# Fitting a nanobody to a Halomonas histidine kinase

A glutamate sits beside a histidine on a helical surface of the target, a charged side chain about one turn from a nonpolar valine. The target is a multi-sensor hybrid histidine kinase from Halomonas, or possibly one domain of it.

Target sequence: MTLLLESLQEFDIDTGLMYADGDQELYLEVLAMFHEQLVTEFANLPQQLSAPITDETARQVHTLKGSASSVGAKQIEAAANTIDQRIKEEASAIDATLLEKLNSAIIAAVQALNRAL

Starting nanobody (VHH) sequence: QVQLQESGGGLVQPGGSLRLSCAASGFTFSNNNMYWVRQAPEKGLEWVSTIYVRIGRTYYKDSVKGRFTVSRDNAKNTLYLQMNSLKPEDAAQYYCAKTQVYTDSNGFFLVSLDYRGQGTQVTVSS

Folding the sequences together gives this model.
């Protein structure tokens, strides 16, 4: 079975497969779990970040950064990492351009996974 | 316009079974990954199951694995959830859903599950 992993341009497949010990079936399962998180747990995260940052929102950003890193979602990882750093530096607000970058990366990733899965 | 209509809920004893249905229209059902979610009084909306079109795989919340089976009939535009070994904690209003892109009150484009049907009630009583 040829998986449609080659069509996931939004993902660094080599990195994601490395975390799955080269197991394509496990990587596919982790991608599906990540997809679920994006449309449920993280669906409102950019909106939450436009308001005062709670401890729960800070935890969600940190979790998104780690999950994105493990599946190779490089655009989400980059934006989430920058936001995570801003929160650790006690920024009073997250820049709107950065929130739009995160949001666009999430939408692109969900659309790519909708096509591949 | 997207329409989702759930049915098949009811009252069952612990250990019982139910089969839920979701009749879909207003979109290309066969091209869309489909979801079951549920809502109980003590809890917010909870993801239950997903069926993926391209890879043909199904995924489940840990607490329902081995008891619930999601399936679809593309010829009838219908999604199913076979629920076996039902427990009191499974009692909820069940909805089917698909992904949507929407604009929130701040103008952000967001992606979430669109569960616009009436839902169907599952009640488990001893």
């Amino acid at each position: 079975m040829t998986l449609l992993l080659e069509s996931l341009q939004e993902f660094d497949i080599d990195t994601g497969l490395m975390y799955a010990d080269g197991d394509q079936e496990l990587y596919l399962e982790v991608l599906a779990m990540f997809h679920e998180q994006l449309v449920t747990e993280f669906a409102n995260l950019p909106q939450q970040l436009s308001a005062p940052i709670t401890d729960e929102t800070a935890r969600q950003v940190h979790t998104l950064k780690g999950s994105a890193s493990s599946v190779g979602a490089k655009q989400i990882e980059a934006a989430a990492n920058t936001i995570d750093q801003r929160i650790k530096e006690e920024a009073s607000a997250i820049d709107a351009t950065l929130l739009e970058k995160l949001n666009s990366a999430i939408i692109a990733a969900v659309q790519a996974l909708n096509r591949a899965l | 316009q997207v329409q989702l209509q759930e049915s098949g809920g009811g009252l069952v004893q612990p250990g019982g079974s139910l089969r839920l249905s979701c009749a879909a229209s207003g979109f290309t059902f066969s091209n869309n990954n489909m979801y079951w979610v549920r809502q109980a009084p003590e809890k917010g909306l909870e993801w239950v199951s997903t069926i993926y079109v391209r890879i043909g795989r199904t995924y489940y919340k840990d607490s329902v694995k081995g008891r619930f089976t999601v399936s679809r009939d593309n010829a009838k535009n219908t999604l199913y959830l076979q629920m076996n070994s039902l427990k009191p904690e499974d009692a909820a209003q069940y909805y089917c859903a698909k992904t949507q892109v929407y604009t929130d009150s701040n103008g952000f484009f967001l992606v979430s599950l669109d569960y616009r049907g009436q839902g169907t009630q599952v009640t488990v009583s001893s």

All structures here are predicted, and every effect on binding is computed from them, not measured. Residues are numbered sequentially along each chain. Substitutions are always in the nanobody and are made on the running best, initially the starting design.

## Design 1

Problem: How does Tyr102His/Leu113Ser, in CDR3, fare against the target compared with the running best?

Solution: It is predicted to fare worse. Both side chains become more polar, but neither version has a reliably modelled pose, so contacts cannot explain the result.

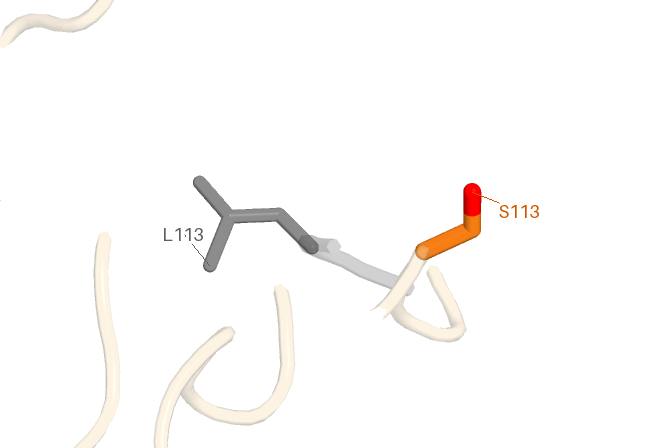
Leu113Ser, with the old binder laid onto the new pose, the old side chain gray and the new one orange; target residues, otherwise blue, are too distant to appear. Throughout, dashed lines are the polar contacts of just the one model drawn; the description keeps to bonds found in a majority of the models.

## Design 2

Problem: Does predicted binding survive the CDR3 substitution Asn106Asp intact?

Solution: No, it weakens in the prediction. A neutral amide becomes a similarly sized carboxylate, but without a dependable pose the surroundings of that charge are unknown.

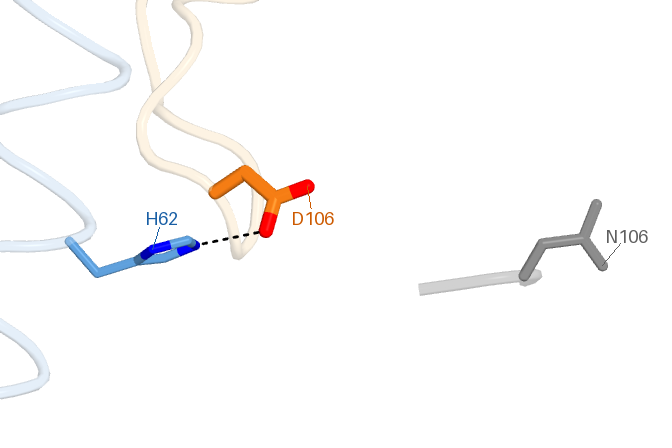
Asn106Asp with target His62, the old binder laid onto the new pose.

## Design 3

Problem: Predict the direction in which Arg57Phe, in CDR2, shifts affinity.

Solution: Downward; computed affinity drops. An aromatic ring replaces a flexible, positive side chain. Placement is uncertain before and after, so no particular contact can be blamed.

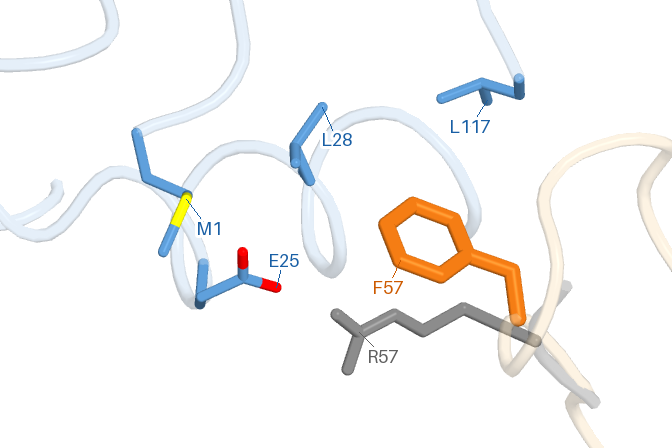
Arg57Phe with target Met1, Glu25, Leu28 and Leu117.

## Design 4

Problem: How does the CDR3 variant Tyr102Phe/Phe108Leu compare with the running best?

Solution: It fares worse in the prediction. Position 102 loses a hydroxyl and position 108 an aromatic ring. The pose remains unresolved, and their effects cannot be separated.

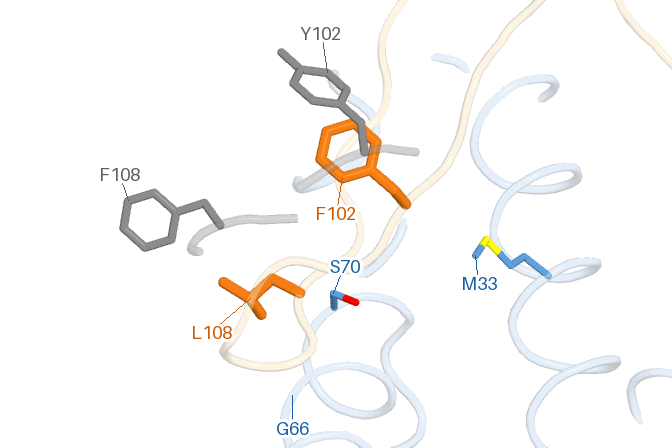
Tyr102Phe/Phe108Leu with target Met33, Gly66 and Ser70, the old binder laid onto the new pose.

## Design 5

Problem: Is modelled binding preserved with Phe108His in CDR3?

Solution: No, it is expected to weaken. Histidine keeps a ring but is smaller and more polar. A preference for phenylalanine would also fit Design 4, though no trustworthy pose supports that inference here.

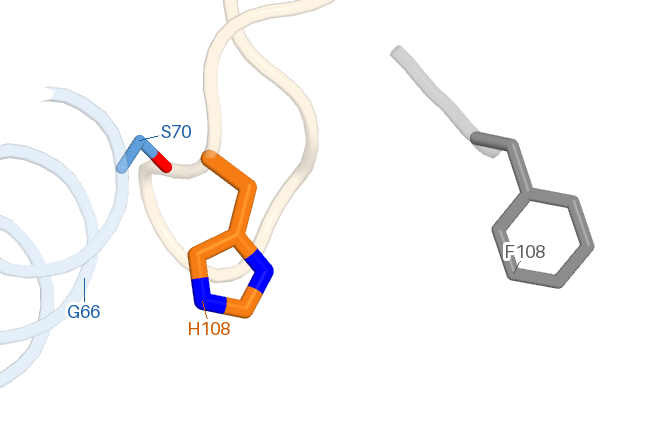
Phe108His with target Gly66 and Ser70, the old binder laid onto the new pose.

## Design 6

Problem: Which way does Tyr52Lys/Tyr102Asn move predicted affinity?

Solution: Downward; modelled affinity falls. CDR2 and CDR3 each give up an aromatic side chain, with no reliable contacts to explain the cost. The starting design remains the running best.

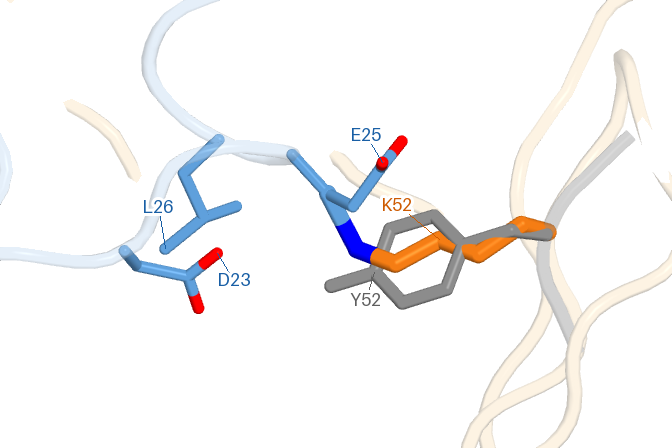
Tyr52Lys with target Asp23, Glu25 and Leu26, the old binder laid onto the new pose.

## Design 7

Problem: How does Thr99Met, in CDR3, fare against the target?

Solution: It is predicted to fare far better. With threonine the nanobody has no convincing placement; now it settles with Met99 against target Val110 and Asn114. Methionine's long, flexible, nonpolar side chain plausibly reaches a surface that short, branched threonine cannot. This becomes the running best.

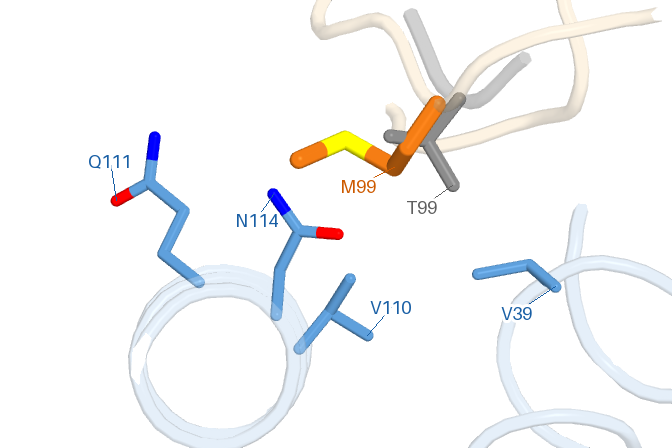
Thr99Met with target Val39, Val110, Gln111 and Asn114.

## Design 8

Problem: Does predicted binding come through Arg57Ser/Met99Thr, in CDR2 and CDR3, intact?

Solution: No, it weakens greatly in the model. In the running best, Arg57 forms a salt bridge with target Glu25, and Met99 rests on target Val110 and Asn114. Without them the pose is uncertain again. Undoing Design 7 could account for this, leaving the salt bridge's share unknown.

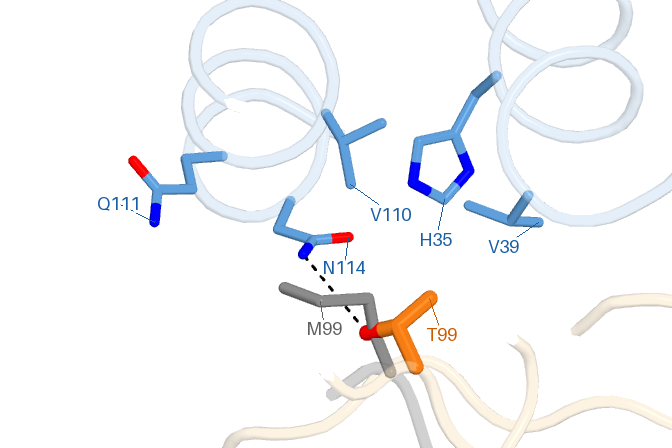
Met99Thr with target His35, Val39, Val110, Gln111 and Asn114.

## Design 9

Problem: Predict how Tyr35Phe/Tyr52Arg, in CDR1 and CDR2, shifts affinity.

Solution: Sharply downward, by the prediction. Beforehand, Tyr35 only grazes target His35 and Asn114, while Tyr52 lies against target Ala32, His35 and Leu117 and hydrogen-bonds to that histidine. The variant has no dependable pose. Losing the more engaged Tyr52 seems the likelier cause, but neither substitution is tested alone.

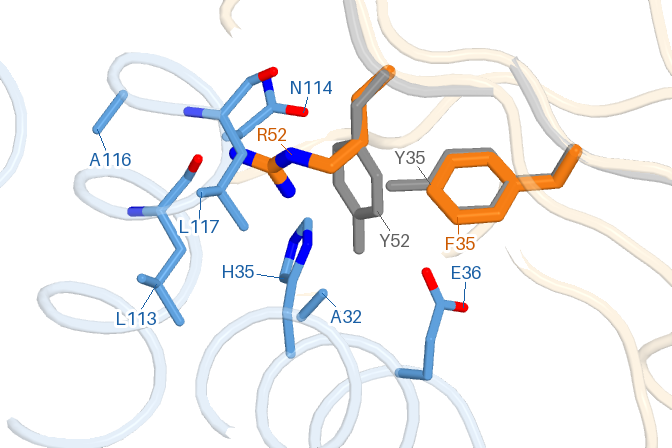
Tyr35Phe/Tyr52Arg laid onto the earlier pose, with target residues including Ala32, His35, Glu36, Asn114 and Leu117.

## Design 10

Problem: How does Val111Leu, in CDR3, compare with the running best?

Solution: It is predicted to fare far worse. Val111 nestles against target Ile107 and Val110, whereas the leucine variant cannot be placed reliably. Both side chains are hydrophobic, which suggests that size and branching matter here.

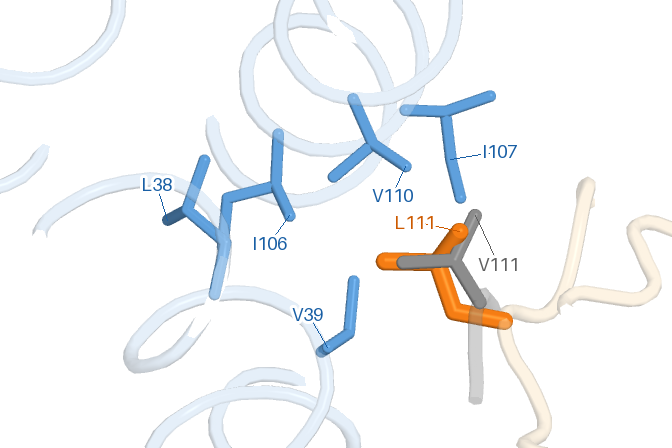
Val111Leu with target Leu38, Val39, Ile106, Ile107 and Val110.

## Design 11

Problem: Does modelled binding survive Asn33Leu/Thr50Arg, in CDR1 and CDR2, intact?

Solution: No, a large loss is predicted, and the pose becomes uncertain. Asn33 hydrogen-bonds to the side chain and backbone of target Asn114, which leucine's side chain cannot do. Thr50 has no consistent target contact at this stage, but bulky arginine may crowd the interface. Either substitution could be responsible.

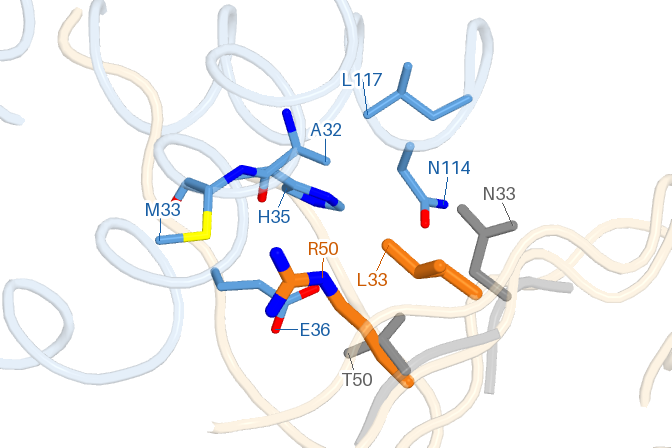
Asn33Leu/Thr50Arg laid onto the earlier pose, with target residues including His35, Glu36 and Asn114.

## Design 12

Problem: In which direction does Gly56Asp/Phe109Tyr, in CDR2 and CDR3, shift predicted affinity?

Solution: Upward; computed affinity rises. Position 56 makes no lasting target contact as either residue. Tyr109, like phenylalanine before it, touches target Ile107 and hydrogen-bonds through its backbone to target Asn103. Elsewhere, nanobody Val101 gains packing against target Ile107. A subtle loop adjustment may help, but the unchanged local contacts single out neither substitution. Both are carried forward.

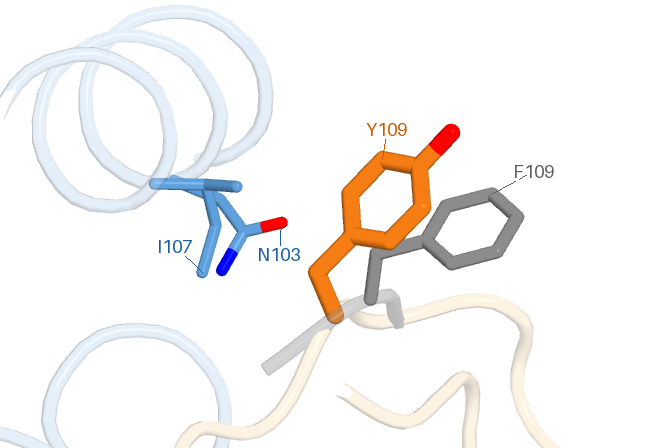
Phe109Tyr with target Asn103 and Ile107.

## Design 13

Problem: How does Thr50Asp/Leu113Ile, in CDR2 and CDR3, fare against the target?

Solution: It fares far worse in the prediction. In the current running best, Thr50 hydrogen-bonds to target Glu36; Asp50 finds no stable partner. Nanobody Trp47 and Tyr52 also lose their hydrogen bonds to that glutamate, and Asn33 loses its bond to the backbone of target Asn114. Ile113 keeps leucine's contact with target Val39 and adds target Thr40. Repulsion between carboxylates is a plausible cause, although the pair does not isolate it.

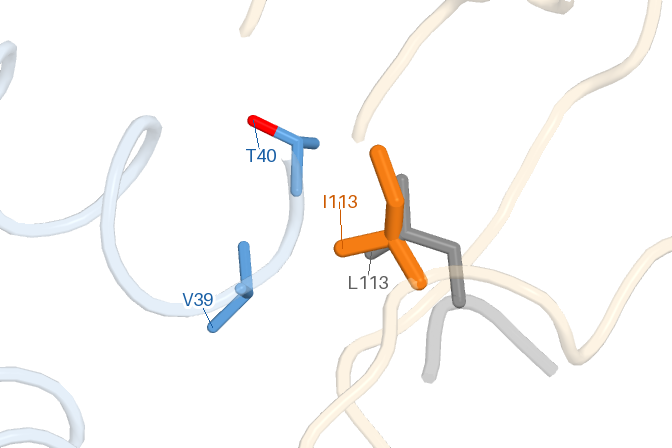
Leu113Ile with target Val39 and Thr40.

## Design 14

Problem: Is predicted binding preserved with Thr58Ala/Val101Ile, in CDR2 and CDR3?

Solution: Yes, and it is expected to improve. Neither residue at position 58 engages the target consistently. Ile101 meets target Ile107 and Gln111, just as valine does. Its extra carbon may fill that space better, but the contacts do not show which substitution helps. Both join the running best.

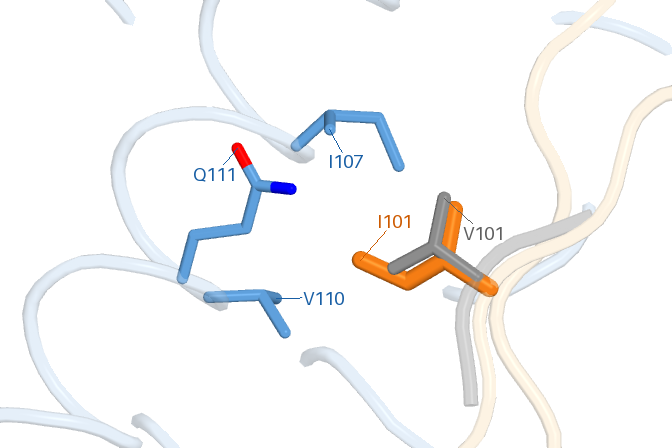
Val101Ile with target Ile107, Val110 and Gln111.

## Design 15

Problem: Predict the direction in which the CDR3 pair Met99Val/Asn106Asp shifts affinity.

Solution: Downward; modelled affinity drops steeply. Met99 contacts target Val110 and Asn114, whereas Val99 meets target Val39 in a shifted pose. Hydrogen bonds from nanobody Asn33 to target Asn114 and from nanobody Trp47 to target Glu36 disappear. Valine, like threonine, may be too short. Position 106 has no persistent contact either way, but Asn106Asp alone is unfavorable in Design 2 and may contribute.

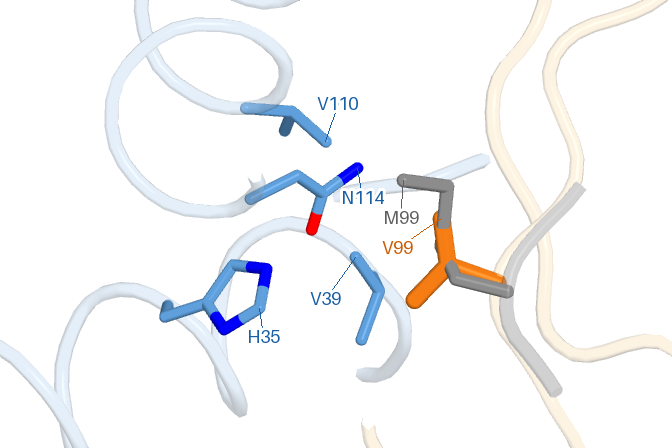
Met99Val with target His35, Val39, Val110 and Asn114.

## Design 16

Problem: How does Thr50His, in CDR2, compare with the running best?

Solution: It is predicted to fare far worse. His50 still touches target Glu36 but lacks threonine's hydrogen bond to it. Nanobody Trp47 also loses its bond to that glutamate, as Asn33 does its bonds to target Asn114.

New contacts do not compensate: Tyr52 hydrogen-bonds to the backbone of target Ala32, Arg57 forms a salt bridge with target Glu29, and Met99 reaches target Val39. Position 50 seems to need a small, neutral hydrogen-bond donor, which also fits the arginine and aspartate variants.

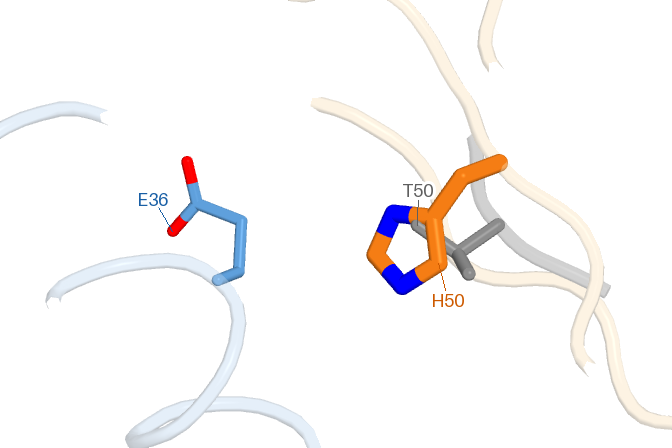
Thr50His with target Glu36.

## What this target wants from a binder

Design 14 is the overall best, carrying Gly56Asp/Thr58Ala/Thr99Met/Val101Ile/Phe109Tyr. Its interface is confidently modelled, and it is predicted to bind far better than the starting design.

Final sequence: QVQLQESGGGLVQPGGSLRLSCAASGFTFSNNNMYWVRQAPEKGLEWVSTIYVRIDRAYYKDSVKGRFTVSRDNAKNTLYLQMNSLKPEDAAQYYCAKMQIYTDSNGFYLVSLDYRGQGTQVTVSS

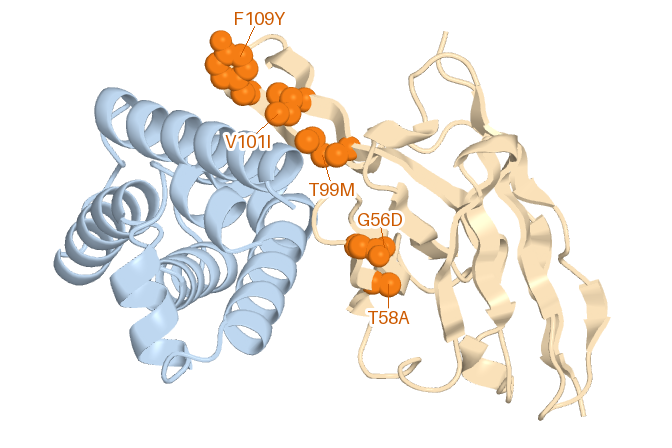
The final complex, with the target pale blue, the nanobody pale orange and side chains that differ from the start as orange spheres.

The predictions favor closely fitted nonpolar CDR3 side chains over target Val39, Ile107 and Val110. Long, flexible Met99 has the clearest support, and compact valine is preferred to leucine at nanobody position 111. Ile101, Tyr109 and Leu113 extend this packing, though the first two are tested only alongside other substitutions. Nanobody Phe108 covers target Pro46, Gln47, Ser50 and Asn103.

They also favor neutral hydrogen-bond donors around target Glu36, supplied by framework Trp47 and CDR2 Thr50 and Tyr52, and an amide at nanobody position 33 for target Asn114. Nanobody Arg54 and Ile55 pair backbone to backbone with target Leu117, while positive Arg57 and Lys65 meet target Glu25 and Glu29, respectively.

The predictions argue against short, branched residues at nanobody position 99, bulk or charge at 50 and, less directly, replacing Asn33 or Tyr52. Variants that gain contacts while breaking the hydrogen bonds to target Glu36 and Asn114 are still predicted to bind far worse.